The target was a RidA family protein from an Alphaproteobacteria bacterium: MTFKRISPPEMAEPIFNAYSHGIVIPPGCEVLFSSGQVGNRKDGTLPPDFGDQTRQVWDNILAILKAADMAVTDIIKVTQLIVGKDNFPKYVEIRKGYLAGHSPAMTGFFVPALVKPEMLVEVEIIAAKKR

The starting design was a minibinder of 85 residues: MKRVIISLVDDDGNRILNLSLISREKIVFKELNITDYDDPEEIADIMLEKVDKYASDEEKKEIKKEIIELLNSDDPNPSEFELDR

In silico complex, binder last:
């Protein structure tokens, strides 16, 4: 059973149905808060390409979910920070592949920089699962 | 190397099967409304046709197995795994 998605009839539909306006979780769920993920590989290196960084971010998110015995469909909120507006279409394409039809609540920003200038994308999630 | 994610989600009363193939070169995402289908083998064959040019015959065998296992589960979690080519 999926969590309750909030879709008020007086509001416009989410753009491309890519996200939900809100998600309500029931009592008793385990809740996971991730740290913001940047595109660093396991060895600590950062690929220079935006697409490579974004895939690594989402691979890191999948690894965090797996370690918590959760799945991508347990994500309830995504917050995404992106350097360079021209990168947004590529980010959305990659995110769509990883979310695999799941539409969590979302917040996104273009930012002038992340903590290091070579970092181009950072994503954090909240996930919840009833056991 | 390709990462595969397969999910079954509810969309306003419809059952939507999703398949993502994720590689450095390309993201392939396909969906199939399966609300009115009952046969996991038929569903898997239809989905595999949608990705025919993006996966080898051997890769498609593994994807088919994972689709059928997911569709036969009482409470399916997404399947995610790596293909070795």
């Amino acid at each position: 059973m999926t969590f309750k998605r909030i879709s008020p009839p007086e509001m416009a539909e989410p753009i491309f149905n890519a996200y939900s306006h809100g998600i309500v979780i029931p009592p008793g769920c385990e809740v996971l808060f991730s740290s913001g993920q940047v595109g660093n590989r396991k060895d600590g290196t950062l690929p220079p390409d935006f697409g490579d960084q974004t895939r690594q971010v989402w691979d890191n998110i999948l690894a965090i979910l797996k370690a918590a015995d959760m799945a991508v469909t347990d994500i309830i909120k995504v917050t995404q920070l992106i350097v360079g507006k021209d990168n947004f279409p590529k980010y959305v394409e990659i995110r769509k592949g990883y979310l695999a039809g799941h539409s969590p609540a979302m917040t996104g920003f273009f930012v002038p920089a992340l903590v290091k200038p070579e970092m181009l994308v950072e994503v954090e999630i909240i996930a919840a699962k009833k056991r | 190397m390709k990462r595969v994610i397969i999910s079954l989600v509810d969309d306003d009363g419809n059952r939507i099967l999703n398949l993502s193939l994720i590689s450095r070169e390309k993201i392939v995402f396909k969906e199939l409304n399966i609300t009115d289908y009952d046969d996991p083998e038929e569903i898997a064959d239809i989905m595999l046709e949608k990705v025919d040019k993006y996966a080898s015959d051997e890769e498609k065998k593994e994807i088919k197995k994972e689709i059928i296992e997911l569709l036969n589960s009482d409470d399916p979690n997404p399947s995610e795994f790596e293909l070795d080519r």

The site was a largely helical face of the target, carrying Asp52, Arg55, Asp59 and Leu62 on one stretch, Glu93 to Tyr98 on another, and Val72 and Thr73 nearby. Beside these ran a loop of Ala100, Gly101 and His102. The binder laid three strands across this surface. All structures and outcomes here were predicted by a model, and experiments might show something different. Each mutant was compared with the parent, meaning the best design at that point.

D75A was predicted to be tolerated. The binder's Asp75 sat in a loop and only grazed the target's Met1, and alanine made no lasting contact, so the carboxylate seemed to contribute little. The parent was kept.

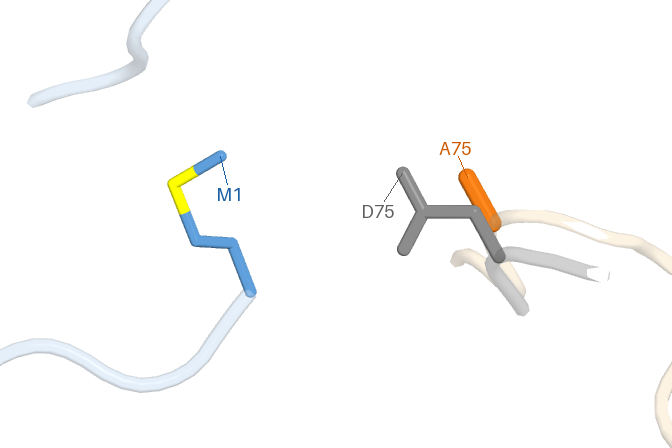
D75A near the target's Met1, with the old side chain in gray, the new one in orange and target residues in blue. Each close-up shows one of several predicted models, with close polar atoms joined by dashes; some don't hold up in repeat predictions, and the text doesn't count them.

I27T+F29D was predicted to be severely damaging. In the parent's third strand, Ile27 lay against the target's Glu93 and Ile94, while Phe29 covered Lys96, Ala100 and Gly101. The mutant could not be placed on the target with confidence. Swapping two hydrophobic side chains for small polar ones probably stripped away much of that strand's packing, though the cost could not be divided between the edits.

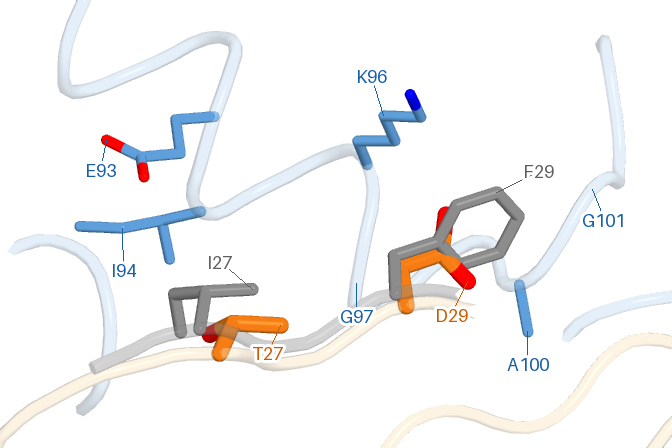
I27T+F29D with the target's Glu93, Ile94, Lys96, Ala100 and Gly101.

With D10L, predicted affinity was essentially unchanged. Asp10, on the binder's first strand, only brushed the target's Arg5. Leucine found no steady partner, so its hydrophobic surface apparently had nothing to cover.

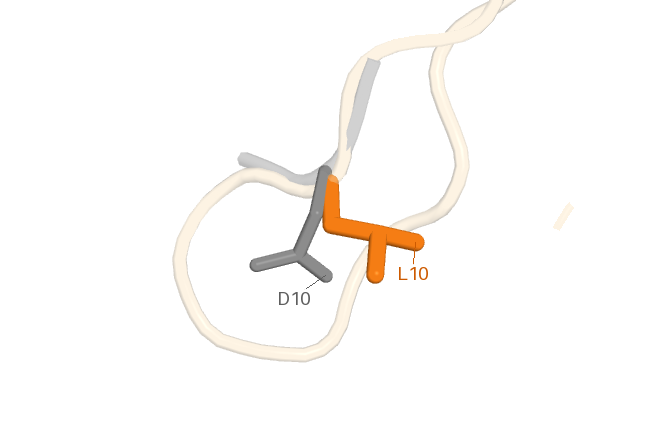
D10L, with no target residue close enough to draw.

D10N was also predicted to be tolerated. Asparagine kept the shape of aspartate without the charge and made no persistent contact, suggesting that any attraction to the target's Arg5 had mattered little.

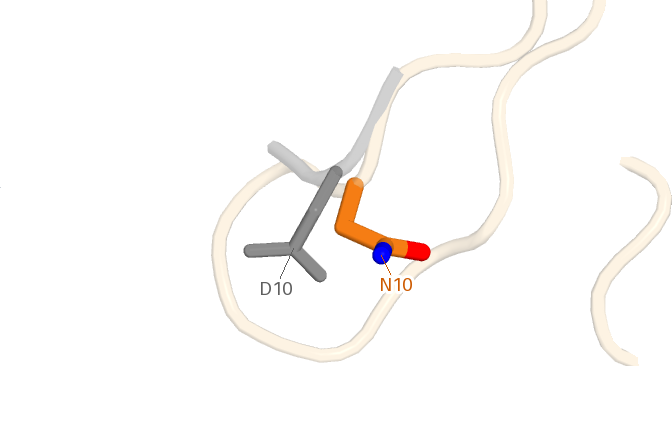
D10N, with no target residue near enough to show.

D10E left predicted binding about where it was. Glutamate kept the charge and added reach, yet it did not settle on the target either. None of the three replacements was carried forward.

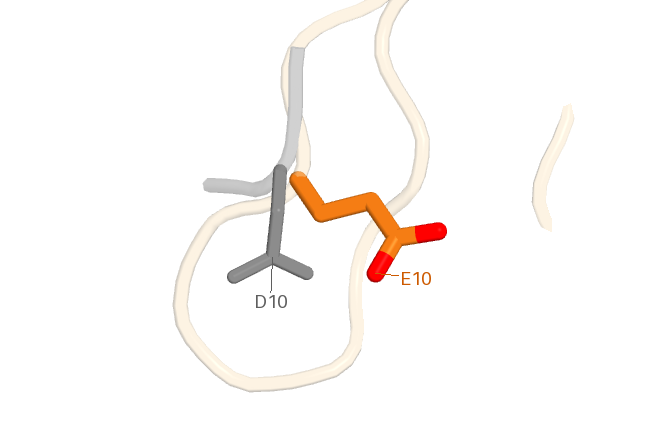
D10E, with no target residue within drawing range.

R24K made no real difference to predicted affinity. Arg24, in a binder loop, had packed against the target's Asp52 and Arg55, forming a salt bridge with the first while sitting near the like charge of the second. Lys24 showed only a backbone hydrogen bond to Arg55. Losing an attraction and a repulsion together may have evened out, and arginine stayed.

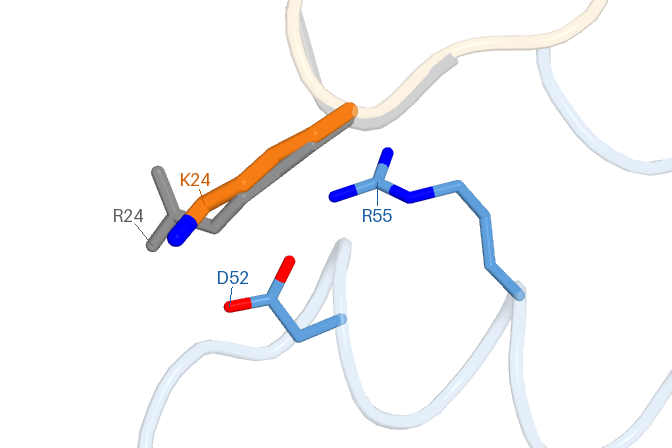
R24K with the target's Asp52 and Arg55.

For N18S+F29R, predicted binding was far weaker. Asn18, on the binder's second strand, had touched the target's Ala100 and hydrogen-bonded to its backbone, and Phe29 had packed on the same region. No reliable binding pose emerged. Serine may have been too short for the bond, and arginine would have brought a positive charge near the target's Lys96. Both mutants lacking Phe29 had fared badly, but each carried another edit, so the ring's importance remained an inference.

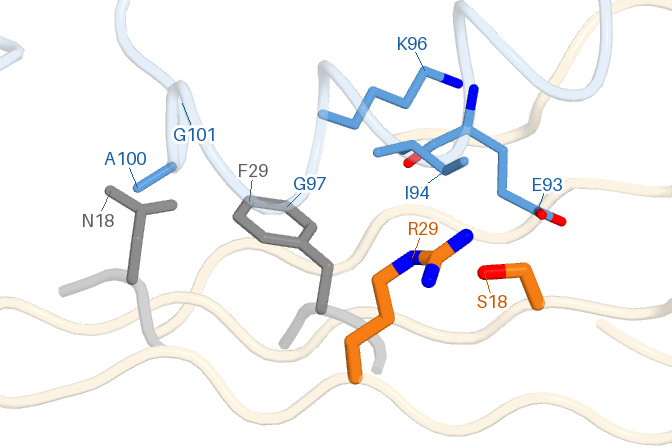
N18S+F29R with the target's Lys96, Gly97, Ala100 and Gly101.

S20E sharply decreased predicted affinity. Ser20, also on the second strand, rested on the target's Gly97 and hydrogen-bonded to its backbone. With glutamate, the model no longer found a convincing complex. Glycine lets a partner approach a helix very closely, and that tight spot probably had no room for a long, charged side chain.

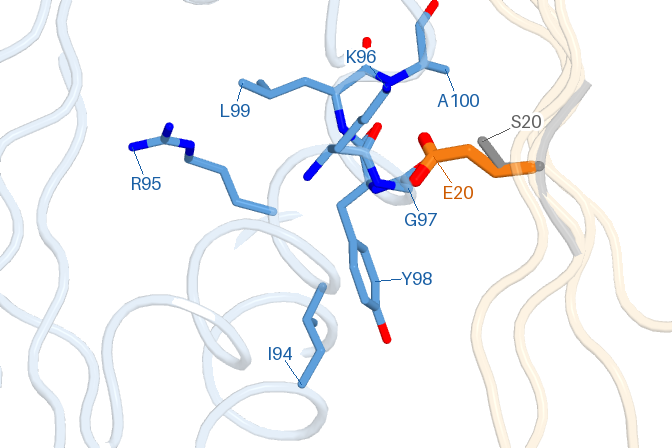
S20E laid onto the parent's pose, with the target's Gly97 and its neighbors from Ile94 to Ala100.

R3W was predicted to weaken binding. On the first strand, Arg3 had formed a salt bridge with the target's Asp59 and packed against Leu62. Tryptophan kept only the Leu62 contact. Elsewhere, the binder's Arg24 lost its bridge to Asp52 and moved away from Arg55, and its Ile22 came off Gly97. New contacts, from the binder's Ile27 to the target's Arg55 and from its Glu80 to Ala71 and Val72, evidently did not compensate. The bulky, neutral ring seemed to have both removed a charge pair and shifted the binder.

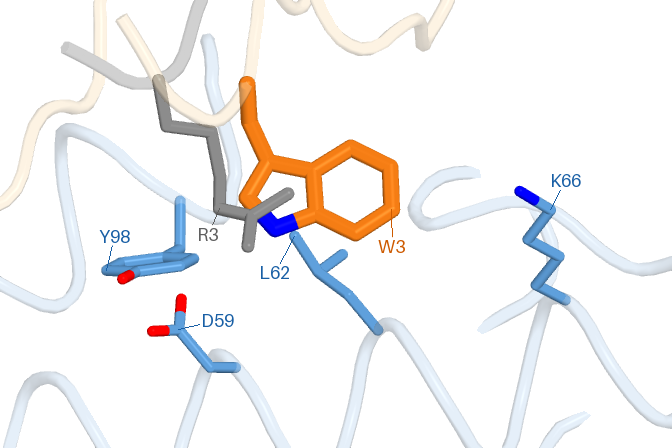
R3W with the target's Asp59, Leu62 and Tyr98.

Predicted affinity decreased with S7F. Ser7, further along that strand, had hydrogen-bonded to the backbone of the target's Ala100. Phenylalanine touched more of the target, reaching Val72, Thr73, Ala100 and His102, but the hydrogen bond vanished and the binder's Pro78 lost contact with Val72. The extra packing apparently could not repay the missing hydroxyl and the displaced neighbor.

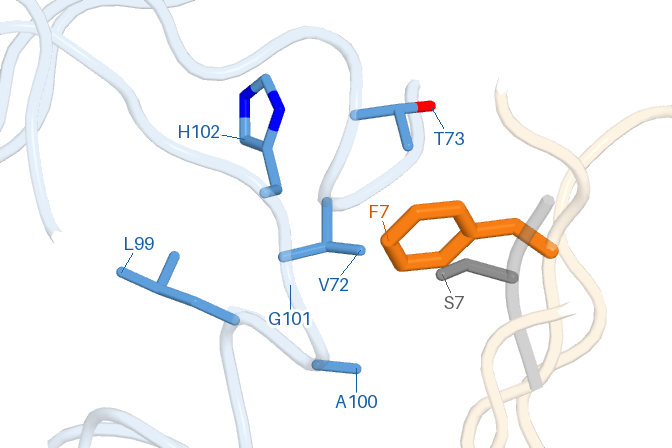
S7F with the target's Val72, Thr73, Ala100 and His102.

I27K was predicted to be highly damaging. The binder's Ile27 had packed on the target's Glu93 and Ile94, and the lysine mutant had no dependable pose. A nearby glutamate might seem to invite a positive charge, but the result suggested that this position needed compact hydrophobic packing. The target's Arg55 and Lys90 were also close and may have repelled the lysine.

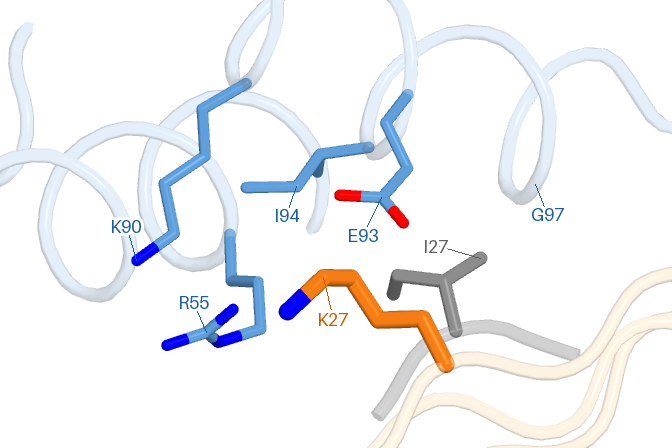
I27K with the target's Arg55, Lys90, Glu93 and Ile94.

V9I was predicted to strengthen binding. Val9, on the first strand, had barely reached the target's Thr73 and Gly101. Isoleucine packed against both and against His102 as well. One extra carbon seemed to close a gap while preserving the branched shape that suits a strand. This mutant became the parent.

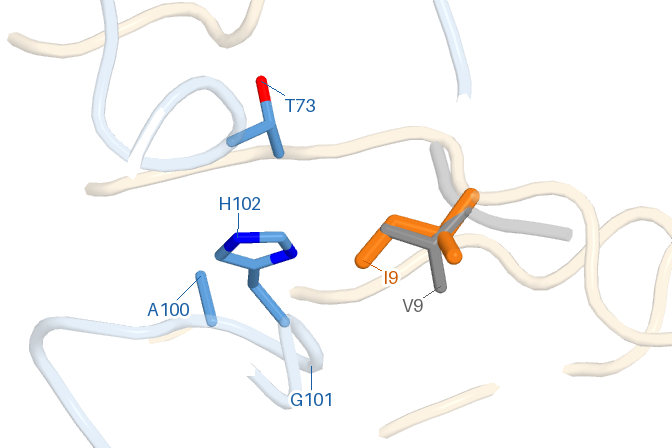
V9I with the target's Thr73, Gly101 and His102.

With I9Q+S20V, predicted affinity fell steeply. The model could not confidently dock this mutant. Glutamine put a polar amide where the binder's Ile9 had packed on the target's Thr73, Gly101 and His102, while valine removed the hydroxyl of Ser20 and added bulk over the target's Gly97. Either edit could have been responsible, though the result agreed with S20E in pointing to a cramped position 20.

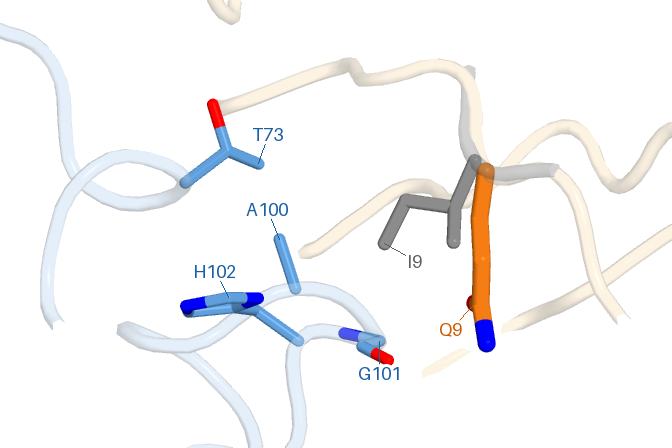
I9Q, from I9Q+S20V, laid onto the parent's pose with the target's Thr73, Gly101 and His102.

R24K, now on the Ile9 parent, was predicted to be neutral. This time lysine kept the salt bridge to the target's Asp52, while losing arginine's packing and its proximity to Arg55. The two basic residues appeared to serve about equally, and the parent stood.

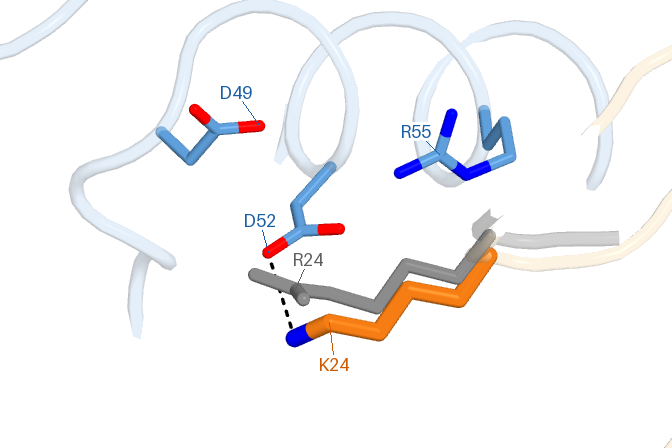
R24K with the target's Asp49, Asp52 and Arg55.

Predicted binding was stronger with S7T. Threonine preserved serine's hydrogen bond to the backbone of the target's Ala100 and added packing against Thr73 and Ala100. Phenylalanine had gained contact here while giving up the bond, whereas threonine offered a methyl group and a hydroxyl together, which likely explained the difference. The edit was carried forward alongside V9I.

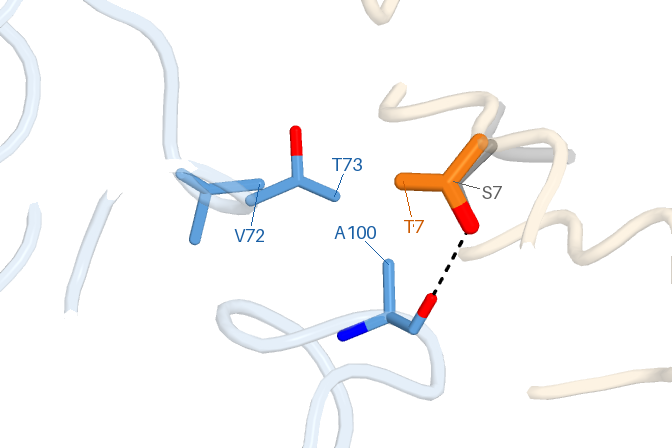
S7T with the target's Val72, Thr73 and Ala100.

I22A was predicted to weaken binding greatly. Ile22, on the second strand, had packed against the target's Gly97 and Tyr98. Alanine made no steady contact, and the binder's Arg24 also stopped packing on Asp52. Trimming the side chain probably left a hollow in the hydrophobic part of the interface.

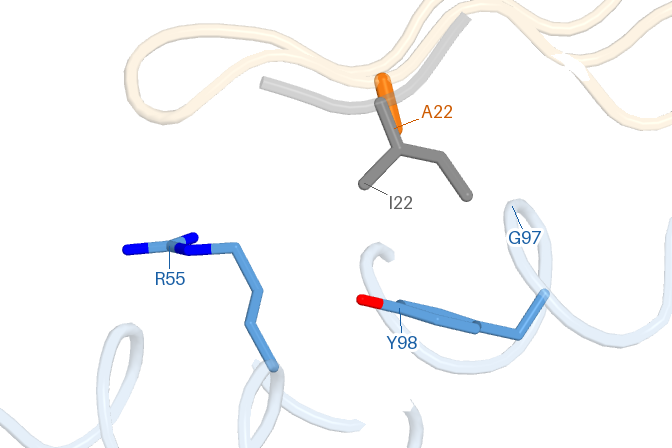
I22A with the target's Arg55, Gly97 and Tyr98.

R3K+I27V increased predicted affinity. Lys3 retained arginine's salt bridge to the target's Asp59 and its contact with Leu62, and it also packed on Tyr98. Val27 still lay against the target's Glu93 and Ile94, and the binder's Ile22 picked up a contact with Arg55. Smaller side chains of the same chemistry may have let the strands seat more closely, but neither edit was tested alone. Both entered the new parent.

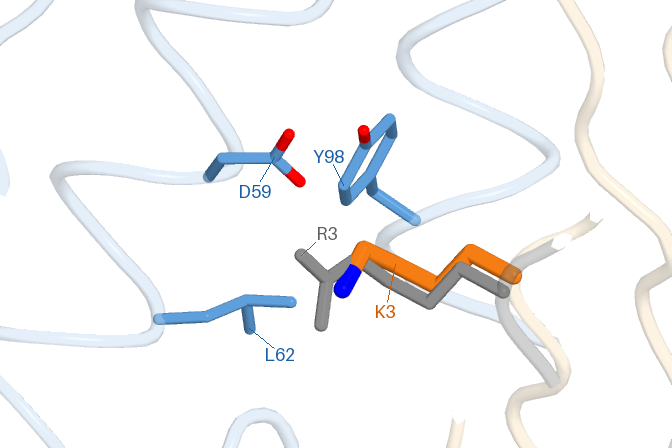
R3K, from R3K+I27V, with the target's Asp59, Leu62 and Tyr98.

On this parent, R24K again left predicted binding about the same. Like arginine, lysine bridged to the target's Asp52 and packed on Arg55. Its charge no longer sat close to that of Arg55, but this brought no evident benefit, and Arg24 remained.

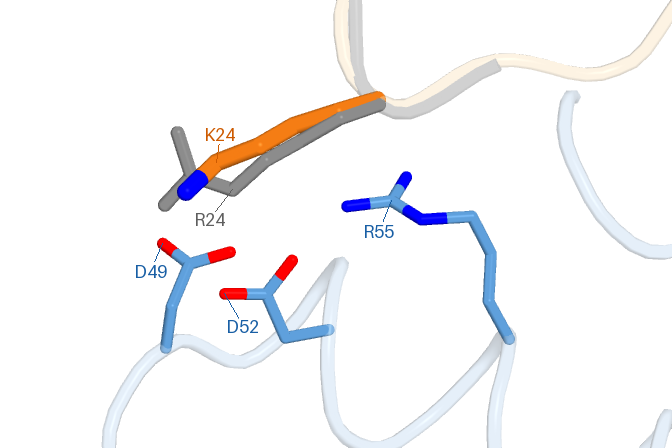
R24K with the target's Asp49, Asp52 and Arg55.

N77D was predicted to be tolerated, without a gain. Asn77, in a binder loop, had only skimmed the target's Lys129, and aspartate formed a salt bridge with it. A charge pair at the rim of an interface competes with water, which may be why it added so little. The edit was not kept.

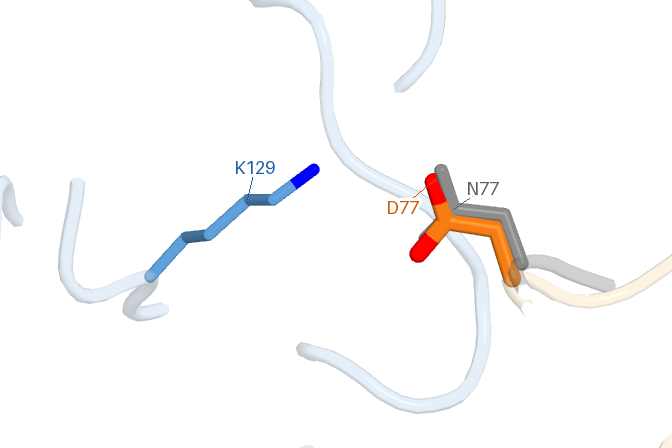
N77D with the target's Lys129.

The best design overall therefore carried R3K+S7T+V9I+I27V, and its predicted binding was far stronger than that of the starting design, with a confidently modelled interface: MKKVIITLIDDDGNRILNLSLISREKVVFKELNITDYDDPEEIADIMLEKVDKYASDEEKKEIKKEIIELLNSDDPNPSEFELDR

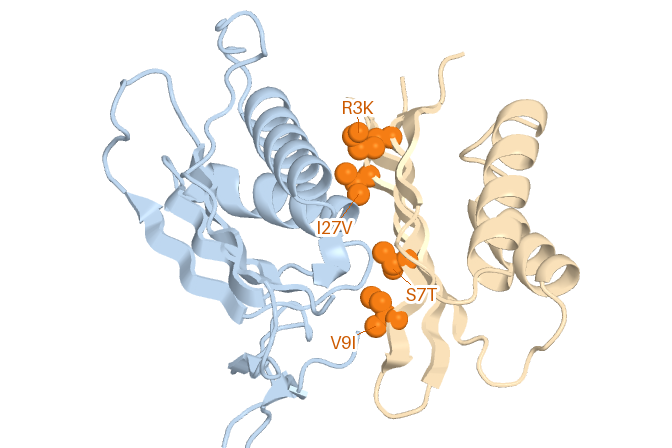
The final complex, with the target in pale blue, the binder in pale orange and side chains that differ from the start as orange spheres.

Taken together, the predictions favored a close fit of modest side chains around the target's Gly97, Tyr98 and Ala100 loop. On the binder, they favored branched hydrophobic residues: isoleucine at 9 against Thr73, Gly101 and His102, isoleucine at 22 over Gly97 and Tyr98, and valine or isoleucine at 27 against Glu93 and Ile94. Small hydroxyl side chains suited the spots facing target backbone, with threonine at 7 for Ala100 and serine at 20 for Gly97. Position 3 did best with a positive charge for Asp59, and either arginine or lysine served at 24, near Asp52. The binder's Ile5, Asn18, Phe29 and Pro78 added packing, though none was edited alone.

The predictions argued against large aromatic rings at binder positions 3 and 7, glutamate at 20, lysine at 27, alanine at 22 and, less certainly, charged replacements for Phe29. Edits at the peripheral positions 10, 75 and 77 made little predicted difference, even when they added a salt bridge. What the model favored was a small adjustment that improved packing while keeping the chemistry each position already supplied.